# Side-chain requirements for a minibinder against N-acetylmuramoyl-L-alanine amidase

This site on N-acetylmuramoyl-L-alanine amidase posed a problem of mixed chemistry. A binder had to cover aromatic and aliphatic side chains on a helix while accommodating neighbouring loops rich in polar and charged groups. All structures and effects described here were computed, and none was measured in the laboratory.

Target sequence: MRTIKYIVLHCTATVQHAKVENIIKYWRNVLKWKSNGYHFIIESSGKVHNITPIENVANGVAGYNSASIHISYIGGIDKNGKALDNRTPEQIEAQKQLIRTLTKQFPNAEIKGHRDFPNVRKDCPSFDVKSWLKTWLK

Starting binder sequence: DDASITEADVRAAFKGLPKGHREFFREQLENGYLPELKSLVRVLRNAAPNMRMDVLGYFYKLIMNLKDAQ

Computed backbone of the complex, before any changes:
């Protein structure tokens, strides 16, 4: 098992009903990536897809991927290109469950958002991860 | 909304896109997605530079979802 330093939260920057297969096709067919961008994708229903085994690297944050696990919710942007925290209650609960599970396995991993990394100028995941964690994570 | 965006504006905007996005969106113009492509141009004009790639990905997946719904 590779050493995990970060549990990274993302949004897909899509409509909330985007299909997981079209997100994967975007990486493969348009960006020409050989690997997926995330380990987990959470549908608006709360359904979780594990699209990359955690022992494998996914391309979520350049320069940090070898030590990261990437969790993404489908959504995070409005139709006008503005960041929006549009997580459903089901997605929020799925995020909490994944974080609880992964922090048991990787107790020293830091939980942070994509935008919280150095040299990242994106708004992803469209909410303040640190503030959110304080509301429920001890 | 901004002022009216024409099909000519859409075609001109393709020149500024990365190759994969340009090829995909040009194809979708031929497939009848002009309204969505006008929205893409409007949103790109108003997007912060750091959001441009997210906007491009958004419209790719939007159009793919519309195609799947047919």
């Amino acid at each position: 098992m590779r050493t995990i330093k970060y549990i990274v939260l993302h949004c897909t920057a899509t409509v909330q009903h985007a299909k997981v297969e079209n997100i994967i096709k975007y990486w493969r067919n348009v960006l020409k990536w050989k690997s997926n961008g995330y380990h987990f994708i959470i549908e608006s229903s709360g359904k979780v897809h594990n699209i990359t085994p955690i022992e494998n690297v996914a391309n979520g944050v350049a320069g940090y991927n070898s030590a990261s696990i990437h969790i993404s919710y489908i959504g995070g942007i409005d139709k006008n290109g503005k960041a929006l925290d549009n997580r459903t209650p089901e997605q929020i609960e799925a995020q909490k469950q994944l974080i609880r599970t992964l922090t048991k396995q990787f107790p020293n991993a830091e939980i942070k958002g994509h935008r919280d990394f150095p040299n990242v100028r994106k708004d992803c995941p469209s909410f303040d991860v640190k503030s959110w964690l304080k509301t429920w994570l001890k | 909304d901004d002022a009216s965006i024409t099909e000519a504006d859409v075609r001109a905007a393709f020149k500024g896109l990365p190759k994969g996005h340009r090829e995909f969106f040009r194809e979708q113009l031929e497939n009848g997605y002009l309204p969505e492509l006008k929205s893409l141009v409007r949103v790109l004009r108003n997007a912060a530079p750091n959001m441009r790639m997210d906007v491009l990905g958004y419209f790719y997946k939007l159009i793919m979802n519309l195609k799947d719904a047919q």

The 70-residue binder engaged the site mainly through helix 4. Each variant was made from the best design at that point, termed the parent sequence.

## Helix 4 and its flanking helices

In H21→Y + V43→Q, the original histidine on helix 2 hydrogen-bonded to target Y26 and lay against target Y26 and V30, while the valine on helix 3 contacted target N80. Predicted binding was much weaker, and no reliable complex emerged. Tyrosine may have been too large for the histidine's place, although the mutations were not separated.

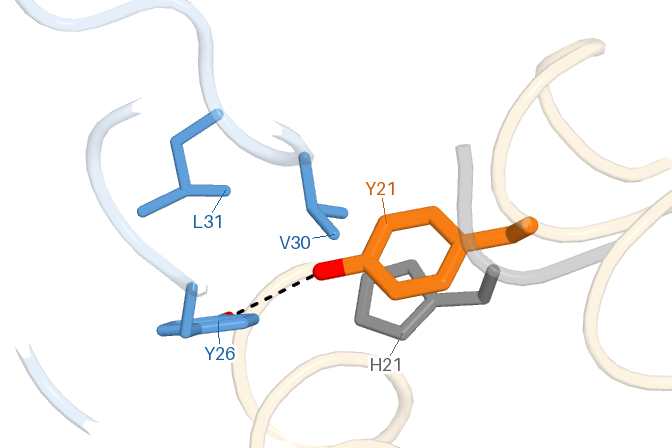
H21→Y is shown near target Y26, V30 and L31, with the old side chain gray, the new one orange and target residues blue. Throughout, dashed lines are the polar contacts of just the one model drawn; the text follows the consensus of the predictions, so the two can differ.

L56→G removed a helix 4 leucine that only grazed target Y26. The variant was predicted to bind worse and could not be placed with confidence. Flexible glycine may have destabilized the helix.

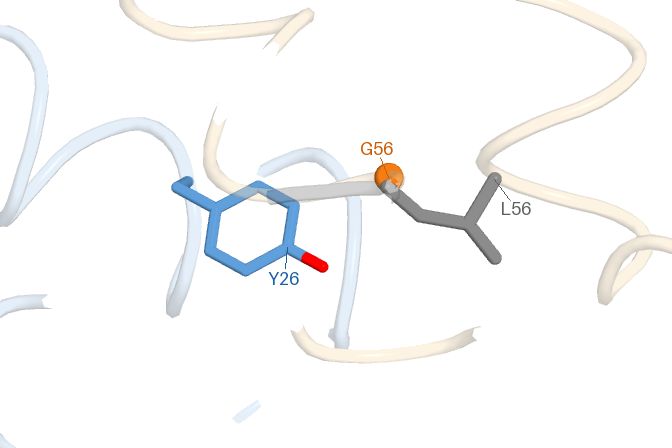
L56→G is overlaid on the parent pose beside target Y26.

N50→D altered a helix 4 asparagine that rested against target R121 and hydrogen-bonded to its backbone. Predicted binding was greatly improved, and this variant became the parent sequence. The aspartate formed a salt bridge with target R121, the likely source of the gain. Elsewhere, binder Y58 exchanged target T14 and V15 for G81, binder Y60 gained a hydrogen bond to the target N22 backbone, and binder K61 lost contact with target I23.

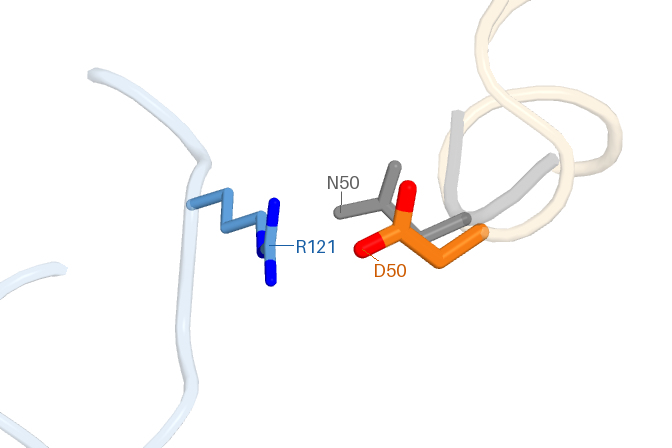
N50→D is shown with target R121, the old binder overlaid on the new pose.

M53→R + N65→A changed two helix 4 residues with light contacts, the methionine to target Y26 and L31 and the asparagine to target V15 and A18. The pair was expected to reduce affinity sharply. No dependable pose resulted, and either the added charge or the lost amide could have contributed.

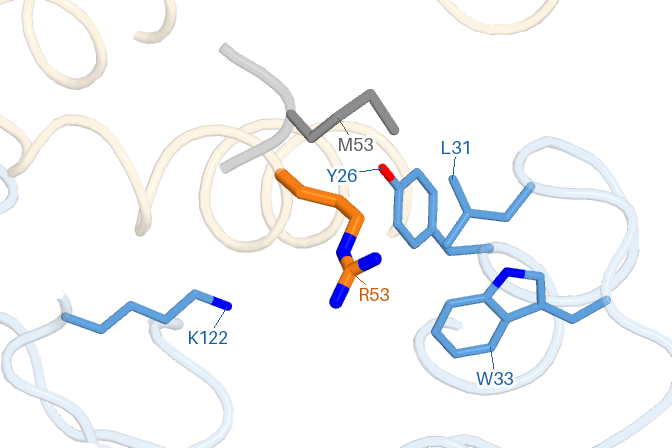
M53→R is shown among target Y26, L31, W33 and K122.

K61→D reversed the charge of a helix 4 lysine that hydrogen-bonded to the target T12 backbone and touched target T14. Predicted binding was greatly reduced. The binder shifted, leaving the aspartate against target T14 and A18 without the hydrogen bond. A carboxylate was probably poorly compensated among these uncharged neighbours.

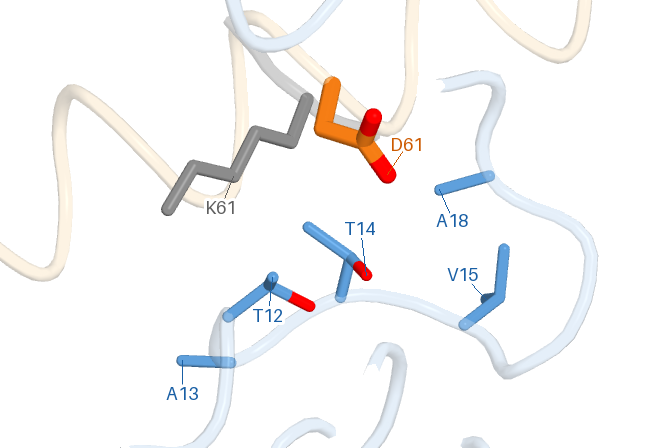
K61→D is shown with target T12, T14 and A18.

In L56→I + G57→M, the leucine had brushed target Y26, to which the adjacent glycine made a backbone hydrogen bond. This variant was predicted to bind far worse, with no well-defined pose. Methionine may have obstructed the close approach that glycine allowed, while β-branched isoleucine may have suited the helix less well.

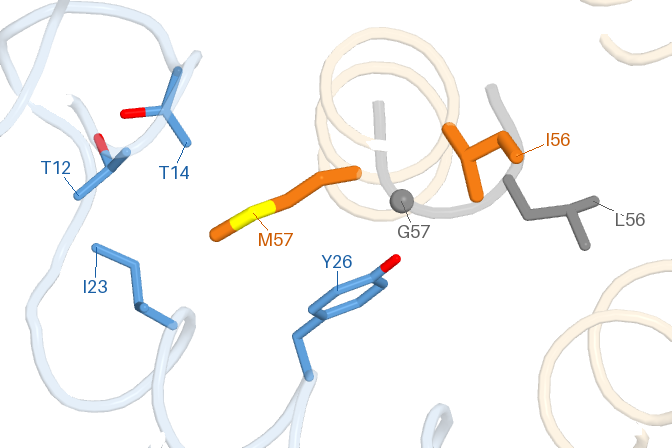
L56→I + G57→M is shown with target T12, T14, I23 and Y26.

M53→R was then made alone, replacing the methionine at the edge of target Y26 and L31. Predicted binding was much weaker and the placement uncertain. Arginine was thus sufficient for a loss in this parent sequence, perhaps because the surrounding interface, as then arranged, could not accommodate another long cation.

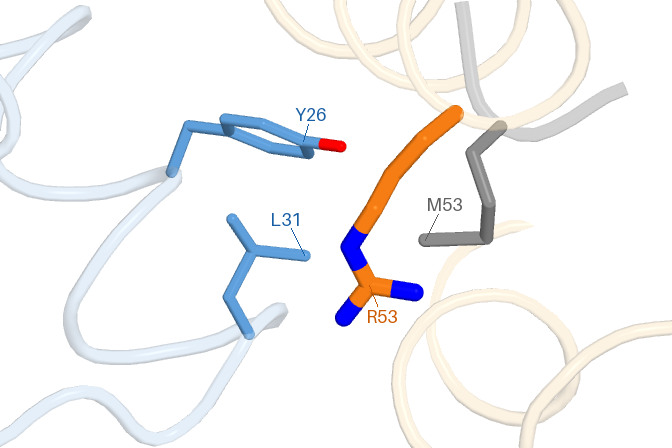
M53→R is shown beside target Y26 and L31.

F24→D + Y60→L removed two aromatic rings. The helix 2 phenylalanine skimmed target V30, whereas the helix 4 tyrosine covered target Y26 and V30 and hydrogen-bonded to the target N22 backbone. A large reduction in affinity was expected, and no convincing complex formed. Lost ring packing, or a new charge disturbing the binder's fold, could have been responsible.

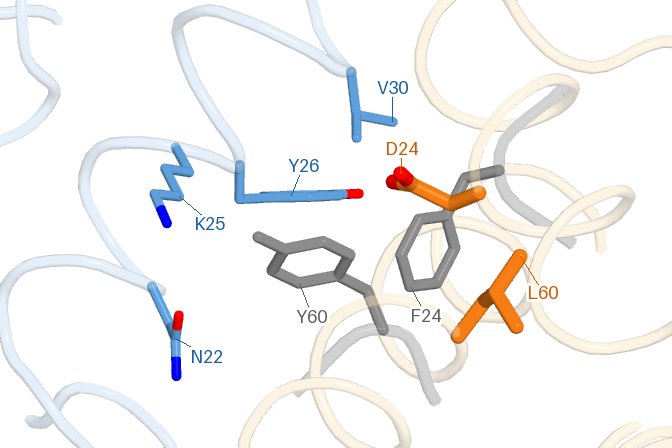
F24→D + Y60→L is overlaid on the parent pose near target N22, Y26 and V30.

## The target's R121–K122 loop

D50→E + M51→F lengthened the aspartate paired with target R121 and replaced a methionine in marginal contact with the same arginine. The variant was predicted to bind much worse and lacked a reliable pose. Because charge was conserved, the acid's extra reach or the ring's bulk was the likelier cause.

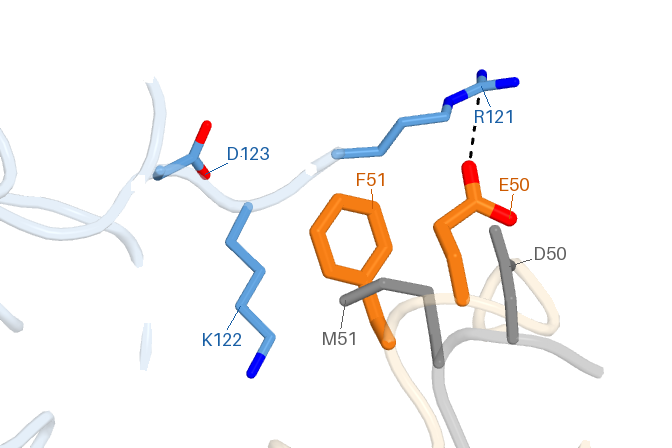
D50→E + M51→F is shown with target R121, K122 and D123.

D50→E + D54→N altered the aspartates that formed salt bridges with target R121 and K122, respectively. Predicted binding fell steeply, and the binding geometry was unresolved. Asparagine could not preserve an ion pair, but glutamate, shared with the preceding variant, also remained suspect.

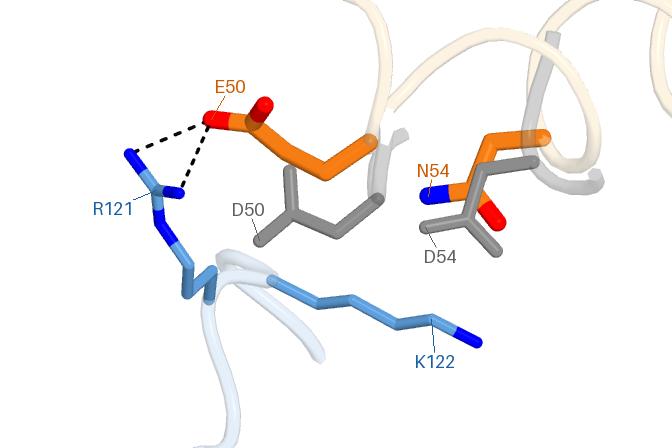
D50→E + D54→N is shown with target R121 and K122.

## Helix 2 and the C-terminal end of helix 4

G20→F + N65→R enlarged a helix 2 glycine bordering target V30 and the asparagine bordering target V15 and A18. Together they were expected to reduce affinity greatly. No trustworthy pose was obtained, and crowding at either position was plausible.

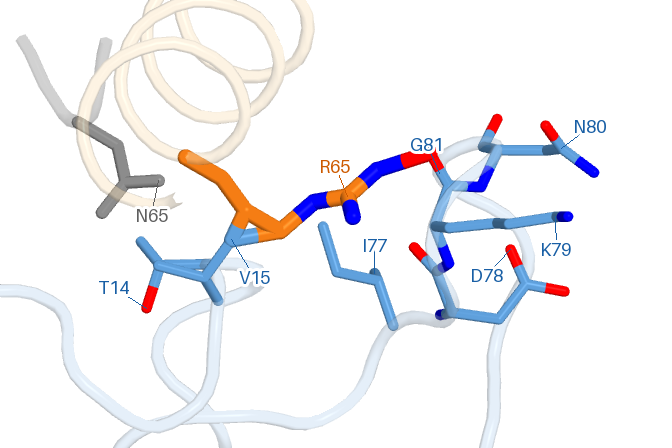
N65→R is shown near target T14, V15 and the I77–G81 loop.

E23→L + N65→R combined the same asparagine replacement with removal of a helix 2 glutamate that just reached target K32. Predicted binding was again far weaker, without a settled pose. The shared arginine was a possible cause, but it was never examined alone.

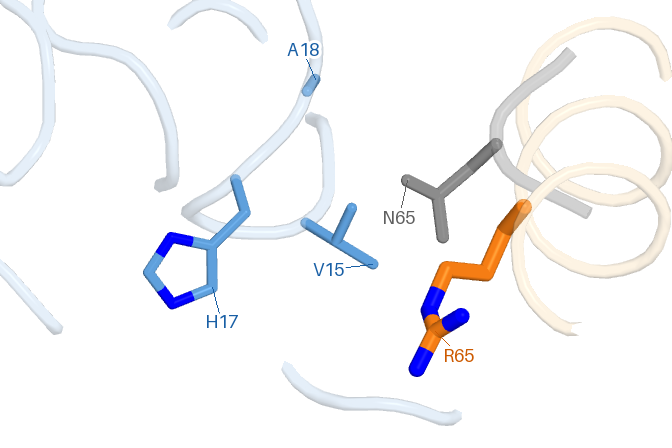
N65→R is shown with target V15, H17 and A18.

In A8→E + D68→E, the helix 1 alanine had no persistent target contact, while the helix 4 aspartate touched target K19 and hydrogen-bonded to target N22. The variant was predicted to bind far worse. Binder E68 nevertheless kept that bond and formed a salt bridge with target K19, and binder E8 stayed clear of the interface. Binder Y60 lost its bond to the target N22 backbone, but the contacts did not readily explain so large a decline.

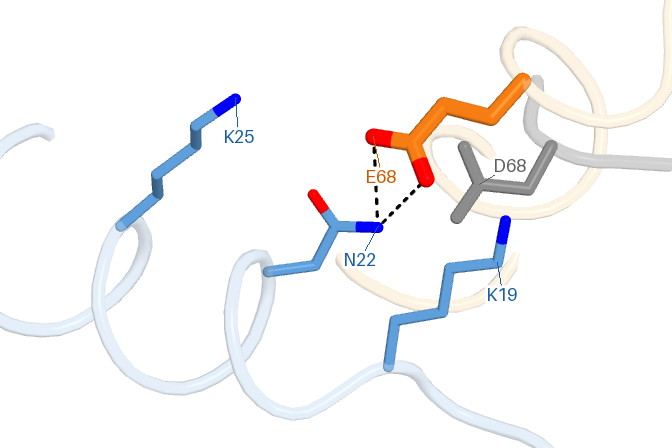
D68→E is shown with target K19, N22 and K25.

E23→D shortened the glutamate that grazed target K32. Predicted binding was strongly reduced. The aspartate made no lasting target contact, binder K61 settled against target Y26, and binder Y60 again lost its bond to the target N22 backbone. Aspartate's lower helix propensity may have disturbed the interface indirectly.

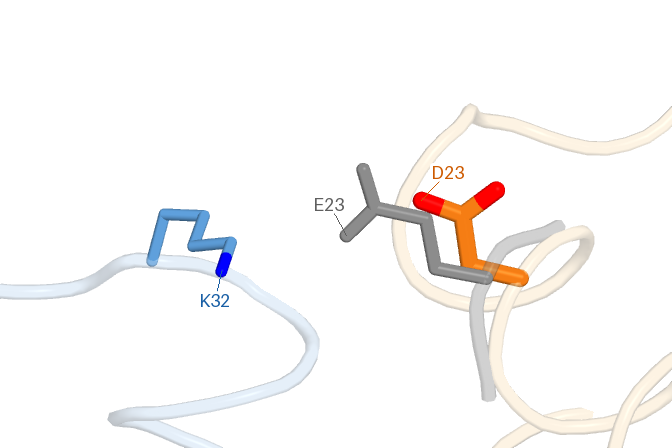
E23→D is shown beside target K32.

H21→R replaced the histidine that hydrogen-bonded to target Y26 and nestled against target Y26 and V30. The mutation was expected to reduce affinity severely, and the complex was poorly defined. As with the earlier tyrosine, a larger side chain may have been unable to reproduce the compact imidazole's fit.

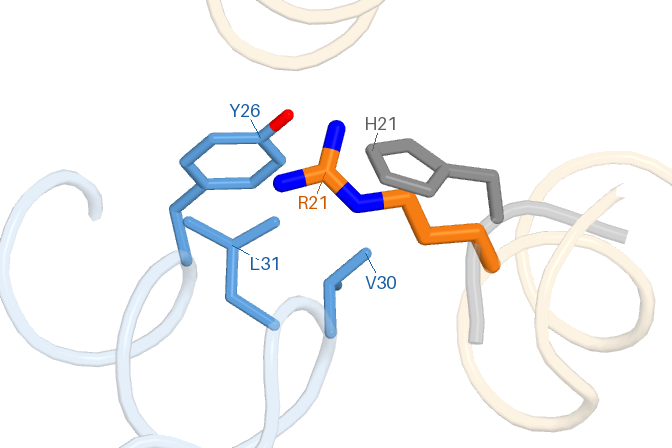
H21→R is overlaid on the parent pose near target Y26, V30 and L31.

G20→A added a methyl group where glycine lightly met target V30. Predicted binding was much weaker, with no assured placement. Since alanine usually favors helices, a lack of room seemed more likely than a weakened helix.

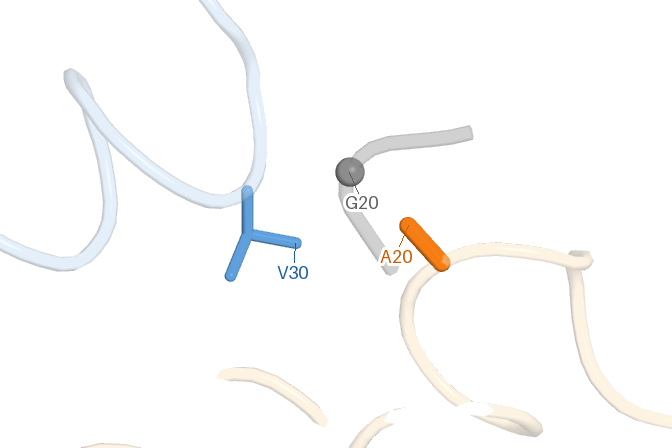
G20→A is shown beside target V30.

## The target's Y26 helix and adjoining loop

M53→R + K61→N replaced the methionine skirting target Y26 and L31 and the lysine that engaged target T14 and the T12 backbone. This variant was predicted to bind far better and became the parent sequence. In a shifted pose, binder R53 made a backbone hydrogen bond to target Y26 and lay against target L31, despite the like charge of target K122 nearby. Binder N61 contacted target T14 and A18. Binder R42 and V43 engaged target N80, and binder M51 met target K122, while the binder's Y58 contact with target G81 and Y60 bond to target N22 were lost.

Because arginine alone had been unfavorable, the smaller, neutral residue at position 61 probably permitted a pose that accommodated it. Asparagine touched the same residues as the earlier aspartate without carrying its charge, but K61→N was never assessed by itself.

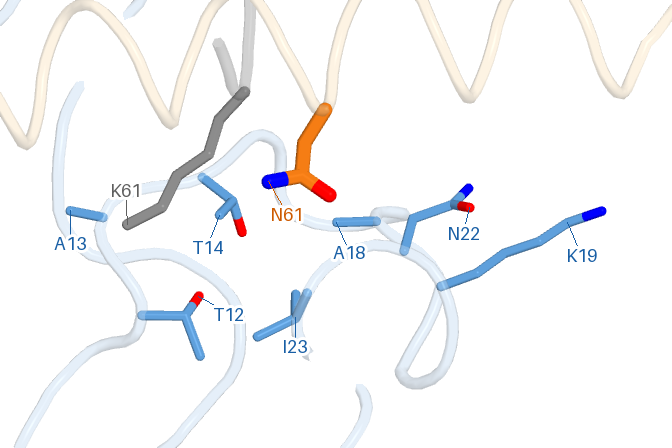
K61→N is shown with target T12, T14, A18 and their neighbours.

G20→D placed a carboxylate at the glycine that still grazed target V30. Predicted binding was greatly reduced relative to the new parent sequence, and no reliable pose remained. Together with the alanine and phenylalanine variants, this suggested little space for a side chain.

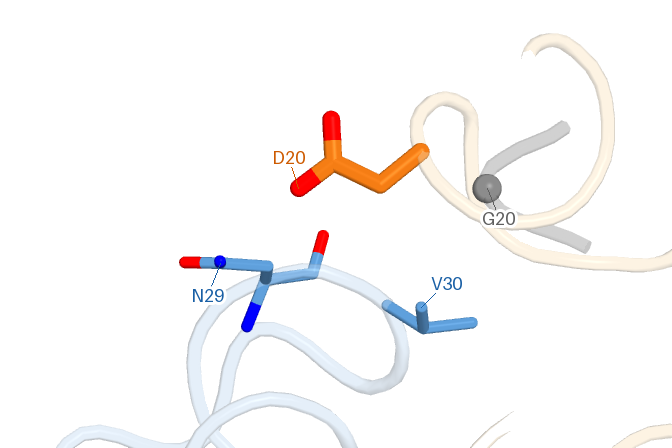
G20→D is overlaid on the parent pose near target N29 and V30.

## The interface as a whole

The best design carried N50→D + M53→R + K61→N. It was predicted to bind far better than the starting binder, with a confidently modelled interface.

Final binder sequence: DDASITEADVRAAFKGLPKGHREFFREQLENGYLPELKSLVRVLRNAAPDMRRDVLGYFYNLIMNLKDAQ

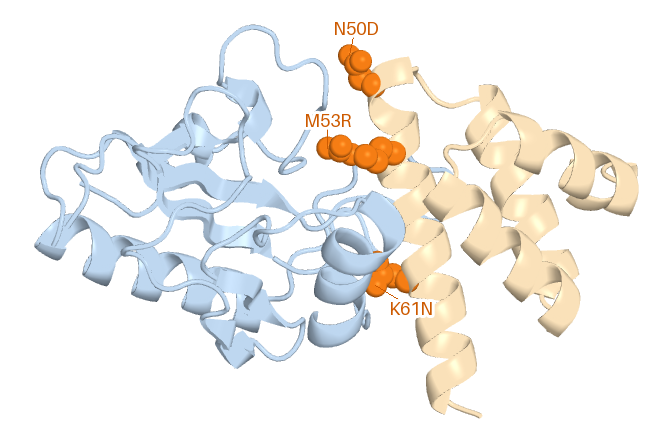
The final complex is shown with the target pale blue, the binder pale orange and side chains differing from the start as orange spheres.

The predictions favored short acidic side chains at binder positions 50 and 54, facing target R121 and K122, although only binder D54 retained a salt bridge in the final model. Around target Y26 and V30, they favored keeping binder H21 and G20 and, on the less direct evidence of paired mutations, tiny G57 and aromatic Y60. Arginine at binder position 53 was favored only alongside neutral asparagine at 61. Binder Y58, never varied, spanned the target's T14–V15 and I77–K79 loops, while polar N65 and acidic D68 on the binder engaged target H17, K19 and N22.

The predictions argued against a side chain at binder position 20, a bulkier residue at 21, glycine at 56 and an acid at 61. They also advised caution with exchanges between aspartate and glutamate, since every variant containing one was predicted to bind much worse.